# A minibinder against dihydrofolate reductase

The binder covers a broad surface of dihydrofolate reductase, where helices and loops surround a glycine-rich stretch. Aromatic patches lie alongside exposed backbone and charged side chains, several of them acidic. The structures and binding effects described here come from prediction, not measurement.

Target sequence: MAKVIAGATVSLDGYCQDANGSSAALYADFEELTGSGYMQRVADETGAVLMGRRTFDGAEDPDDYADSYEFQAPIFVVTHRPPTVEPKRNERLWITFVPDVEDAVRQAVAAAGDRGVTFVGGADLFRQLLAGGLVDELAVDVMPVLLGGGVRLFDDGTAATLEKISVEEVGVRTCLRYRVVPATT

Starting binder: MLKLEADFDPPQIFRKGDETILVLPGARYKDEDDDDYYYYPFEYYIYDKNGNLTEKKVVYKDDD

Each step mutates the running best, which is initially the starting binder. Mutated residues always belong to the binder.

## Step 1: Gln12→Arg, Ala27→Ser, Lys57→Arg

Gln12 hydrogen-bonds to target Thr55, Tyr65 and Tyr69, Ala27 pairs with the target's Gly21 backbone, and Lys57 forms a salt bridge with target Glu60. When introduced into this binder, the mutations are predicted to impair binding.

Ser27 and Arg57 keep their partners. Arg12 still lies against the tyrosines but no longer hydrogen-bonds to them, which may explain the setback.

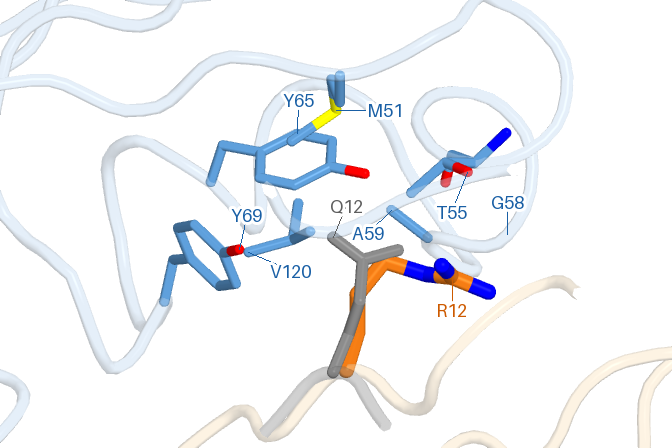
Gln12→Arg near target Thr55, Tyr65 and Tyr69, with the old side chain gray, the new one orange and target residues blue. In every panel, a dashed line is a polar contact in that particular model; the discussion ignores those that don't recur across predictions.

## Step 2: Phe8→Tyr, Leu22→Met, Ala27→Gly

Phe8 sits among target Cys16, Phe126 and Leu153, Leu22 rests on target Tyr27 and Phe30, and Ala27 bonds through its backbone. The variant is predicted to perform on par with the running best and is not kept.

Tyr8 gives up Phe126 but hydrogen-bonds to the backbone of target Gly7 and Thr9, perhaps an even trade. Met22 and Gly27 preserve the old contacts.

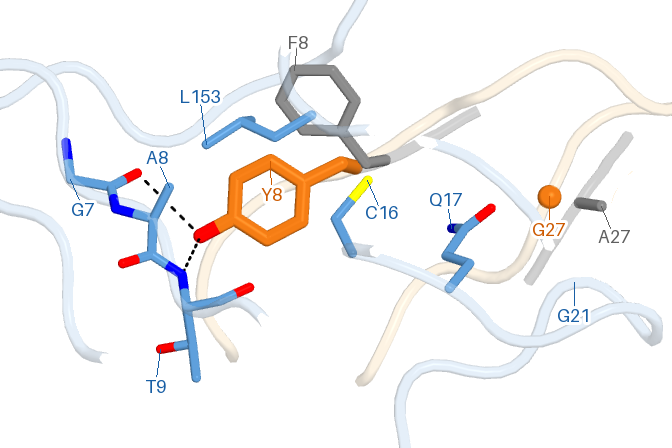
Phe8→Tyr and Ala27→Gly with target Gly7, Thr9, Cys16, Gly21 and Leu153.

## Step 3: Leu4→Pro, Lys30→Arg, Phe42→Tyr

Leu4 touches target Asn20, Lys30 has no lasting contact, and Phe42 covers target Arg54, Asp57 and Gly58. Predicted binding is preserved, and the running best stays.

Neither Pro4 nor Arg30 engages the target. Tyr42 stays on Asp57 and Gly58 and hydrogen-bonds to the Arg54 backbone, so this site seems to accept a hydroxyl.

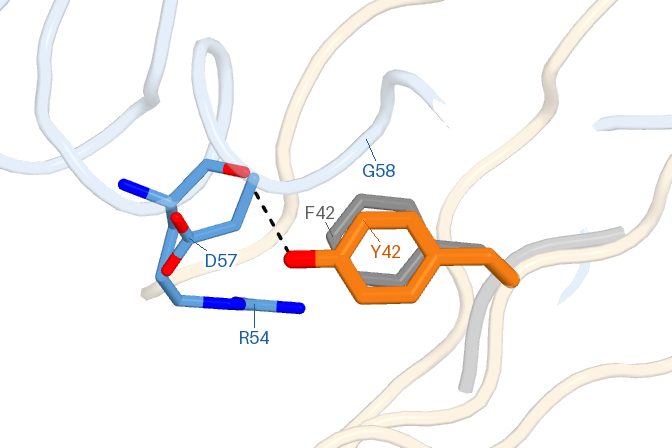
Phe42→Tyr beside target Arg54, Asp57 and Gly58.

## Step 4: Asp7→Tyr, Ile13→Met, Tyr47→Arg

Asp7 bonds to target Gln17 and pairs with target Arg54. Ile13 contacts target Phe30, Met39 and Glu70, and Tyr47 also leans on Phe30. The combination is likely a setback for predicted binding.

Tyr7 only grazes the target, Met13 shifts from Phe30 toward target Thr34, and Arg47 forms a salt bridge with target Glu31. That new charge pair apparently cannot offset the losses, among them the polar contacts of Asp7.

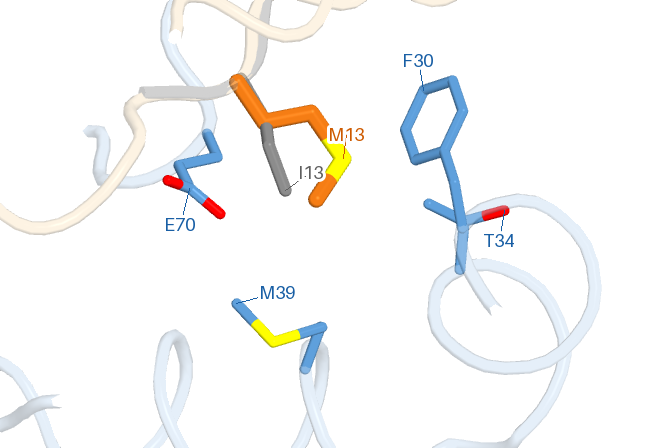
Ile13→Met among target Phe30, Thr34, Met39 and Glu70.

## Step 5: Pro11→Tyr, Gly51→Tyr

Pro11 rests on target Tyr27, while Gly51 hardly reaches target Glu31. The mutations have no clear effect on computed binding and are set aside.

Tyr11 keeps the Tyr27 contact, and Tyr51 settles against target Glu31 and Thr34. Added aromatic bulk here seems tolerated but unrewarded.

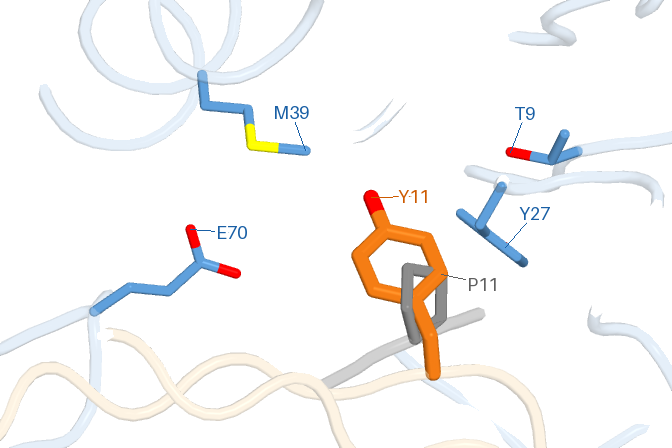
Pro11→Tyr near target Thr9, Tyr27, Met39 and Glu70.

## Step 6: Asp7→Glu, Phe14→Ala

Asp7 engages target Gln17 and Arg54, and Phe14 nestles among target Ala59, Asp64, Tyr65, Ser68 and Tyr69. The variant is predicted to perform far worse than the running best.

The complex cannot be modelled reliably, so the new contacts are unknown. Removing a well-packed ring is a plausible cause, though the longer acid at position 7 may contribute.

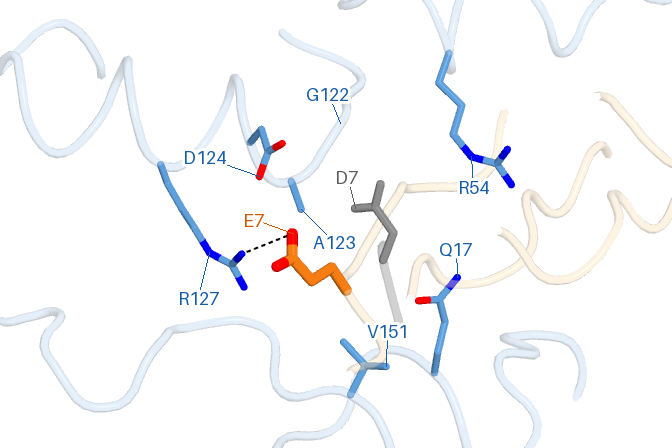
Asp7→Glu with target Gln17, Arg54, Ala123 and Arg127.

## Step 7: Leu4→Val, Glu43→Asp, Tyr45→Lys

Leu4 touches target Asn20, while Glu43 and Tyr45 only brush the surface around target Ala24. Modelled binding holds about level, and nothing is carried forward.

Val4 and Asp43 make no lasting contact, and Lys45 stays marginal. These peripheral positions probably contribute little in this pose.

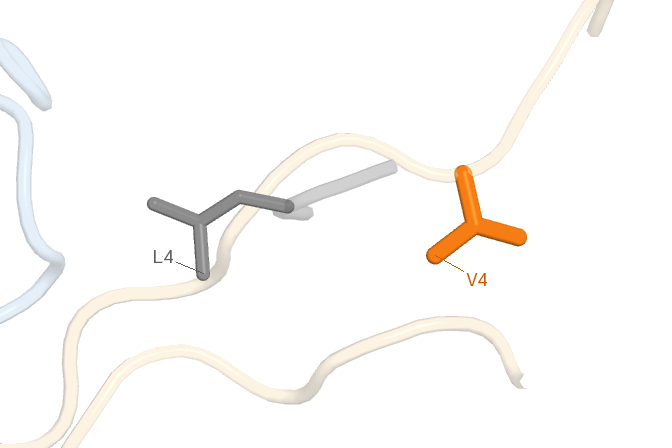
Leu4→Val, with the old binder laid onto the new pose and no target residue close enough to draw.

## Step 8: Phe14→Ser, Lys16→Pro

Phe14 lies against target Tyr65, Tyr69 and their neighbors, and Lys16, on the same strand, forms a salt bridge with target Asp64. The predictions mark this pair as a large setback.

Ser14 and Pro16 touch only target Ser68. Both the aromatic packing and the charge pair disappear, and proline may also distort the strand.

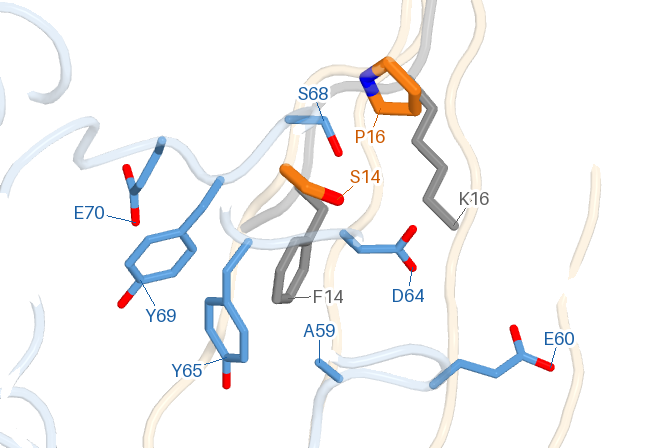
Phe14→Ser and Lys16→Pro near target Asp64, Tyr65, Ser68 and Tyr69.

## Step 9: Phe42→His, Tyr47→Phe

Phe42 covers target Arg54, Asp57 and Gly58, and Tyr47 contacts target Phe30. Together the mutations impair predicted binding.

Phe47 holds its contact, but His42 disengages, and binder Gly26 and Tyr40 lose their hold on Arg54. The smaller, more polar histidine probably covers this patch less well than phenylalanine or tyrosine.

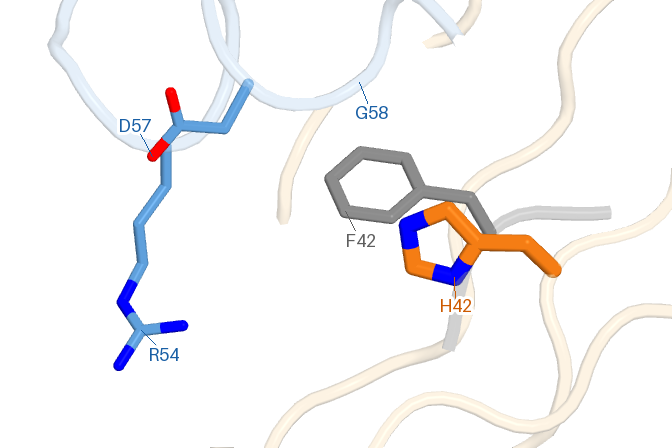
Phe42→His beside target Arg54, Asp57 and Gly58.

## Step 10: Ile13→Asn, Val23→Asn, Tyr47→Leu

Ile13 contacts target Phe30, Met39 and Glu70, Val23 touches target Gly58, and Tyr47 rests on Phe30. The variant is expected to bind less well than the running best.

Asn13 retains only Glu70, Asn23 stays on Gly58, and Leu47 spreads across target Phe30, Glu31 and Thr34. Asparagine is a poor strand former, so placing it in neighboring strands may unsettle the binder's sheet.

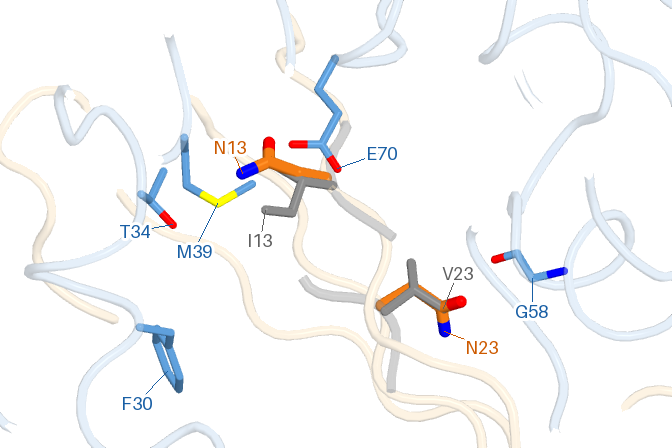
Ile13→Asn and Val23→Asn with target Phe30, Met39, Gly58 and Glu70.

## Step 11: Pro10→Arg, Pro11→Glu

Pro10 lies on target Val120 and Gly121, and Pro11 on target Tyr27. Predicted binding is enhanced, and this variant becomes the running best.

Arg10 makes a backbone hydrogen bond with Val120, and Glu11 hydrogen-bonds to Tyr27 while still packing against it. Proline has neither a backbone NH nor a polar side chain, so the replacements plausibly satisfy groups it could not. Their separate shares are unknown.

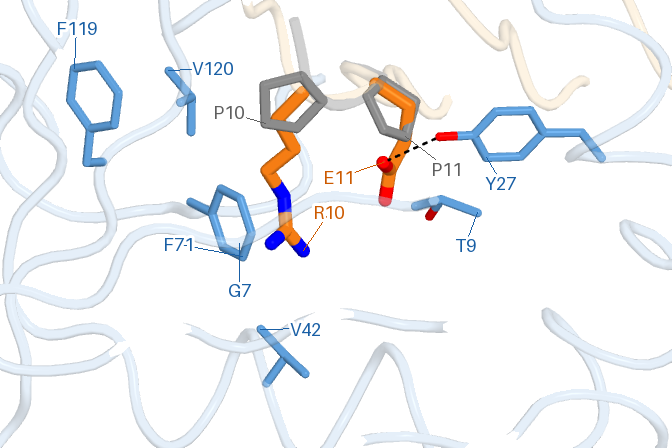
Pro10→Arg and Pro11→Glu near target Tyr27, Phe71 and Val120.

## Step 12: Asp7→Phe, Gln12→Phe, Gly26→Ala

In the running best, Asp7 hydrogen-bonds to the target's Ala123 backbone, Gln12 to target Thr55 and Tyr69, and Gly26 to target Gln17. The set is likely a step down in predicted binding.

Phe7 touches target Gly122, Phe12 packs against target Thr55, Gly58, Tyr65 and Tyr69, and Ala26 hardly makes contact. All three positions lose their hydrogen bonds, which nonpolar packing apparently fails to replace.

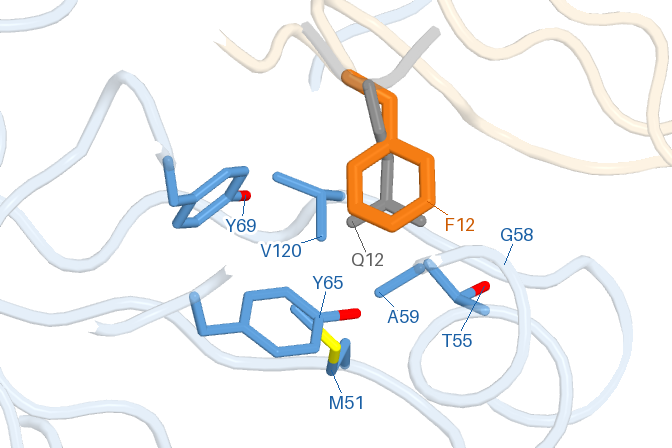
Gln12→Phe among target Thr55, Gly58, Tyr65 and Tyr69.

## Step 13: Ile13→Asp, Phe14→Asn, Asp36→Asn

Ile13 pairs with the target's Glu70 backbone, Phe14 packs by target Tyr65 and Tyr69, and Asp36 has no lasting contact. These mutations are predicted to impair binding severely.

No dependable pose emerges. Loss of the Phe14 ring is again a suspect, and Asp13 would also put a negative charge beside Glu70.

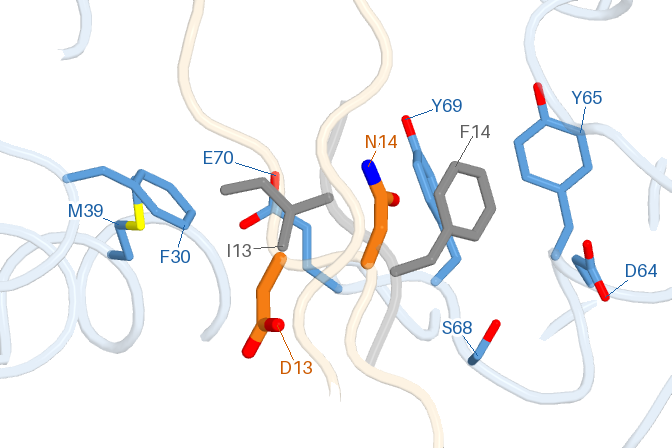
Ile13→Asp and Phe14→Asn laid onto the earlier design's pose, near target Tyr65, Tyr69 and Glu70.

## Step 14: Lys16→Leu, Val23→Ile

Lys16 forms its salt bridge with target Asp64, while Val23 now only skims target Gly58. The variant performs worse than the running best in the predictions.

Leu16 touches target Ser68 instead, and Ile23 remains marginal. The lost charge pair is the likelier cause, consistent with step 8.

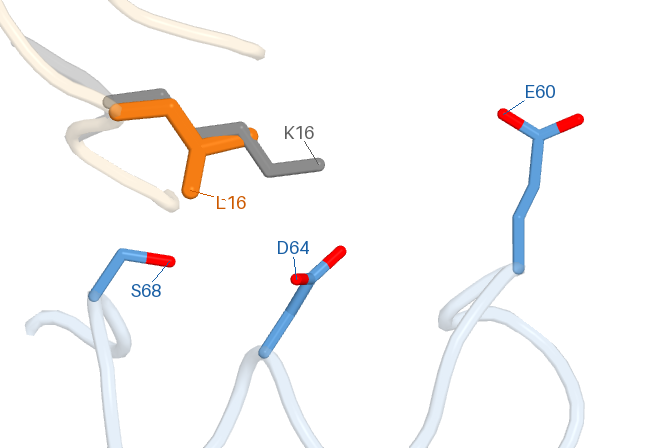
Lys16→Leu near target Glu60, Asp64 and Ser68.

## Step 15: Ile13→Thr, Leu24→Tyr, Tyr40→Phe

Ile13 contacts target Phe30, Met39 and Glu70, Leu24 touches target Ser23 and Tyr27, and Tyr40 rests on target Arg54. Computed binding is enhanced, and all three mutations are kept.

Thr13 leaves Phe30 but keeps Met39 and adds hydrogen bonds to Glu70. Unlike methionine, asparagine and aspartate, threonine shares isoleucine's β-branched shape, which may suit the strand. Tyr24 reaches target Gln17, and Phe40 packs on target Asn20 and Gly21 while its backbone bonds to Arg54. No single mutation can be credited.

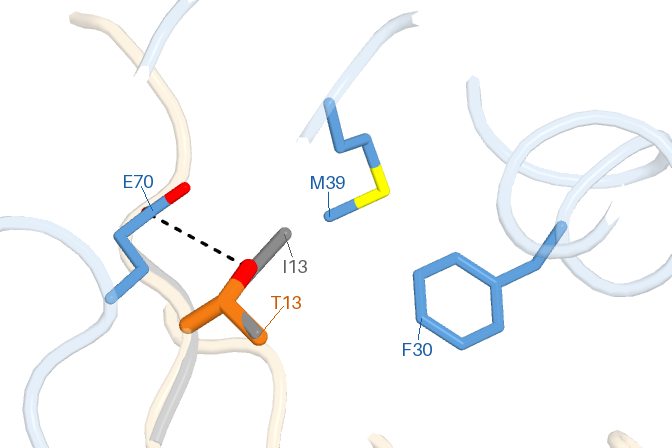
Ile13→Thr with target Phe30, Met39 and Glu70.

## The final design

The overall best carries Pro10→Arg, Pro11→Glu, Ile13→Thr, Leu24→Tyr and Tyr40→Phe. It is predicted to bind far better than the starting binder, with a confidently modelled interface.

Final binder: MLKLEADFDREQTFRKGDETILVYPGARYKDEDDDDYYYFPFEYYIYDKNGNLTEKKVVYKDDD

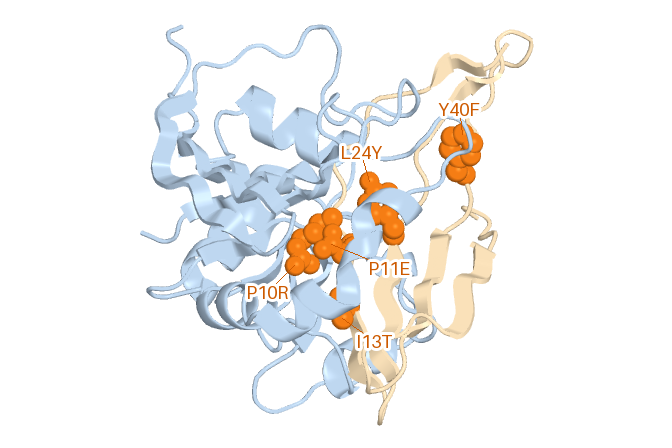
The final complex, with the target pale blue, the binder pale orange and the side chains that differ from the start as orange spheres.

## What this target wants

The predictions favor an interface built on binder positions 7 to 16, a loop followed by a strand that pairs with the backbone of target Ser68 and Glu70. Because mutations came in groups, each preference is an inference.

In the loop, they favor Asp7 for its polar contacts and an aromatic ring at 8, which in the final model sits among target Phe119, Phe126 and Phe154. Arg10 and Glu11 do better than the proline pair, bonding to target Val120 and Tyr27, and Arg10 ends up in a salt bridge with target Glu70.

Along the strand, they favor Gln12 bonded to target Tyr69, a β-branched residue at 13, Phe14 against target Tyr65 and Tyr69, and Lys16 facing target Asp64. Elsewhere, phenylalanine or tyrosine suits position 42, and Tyr24 and Phe40 accompany Thr13 in the best design.

Above all, the predictions argue against a small or polar residue at 14, a feature of every large drop. They also disfavor aromatic residues at 7, bulkier replacements for Gln12, an acid at 13, loss of the charge at 16 and histidine at 42.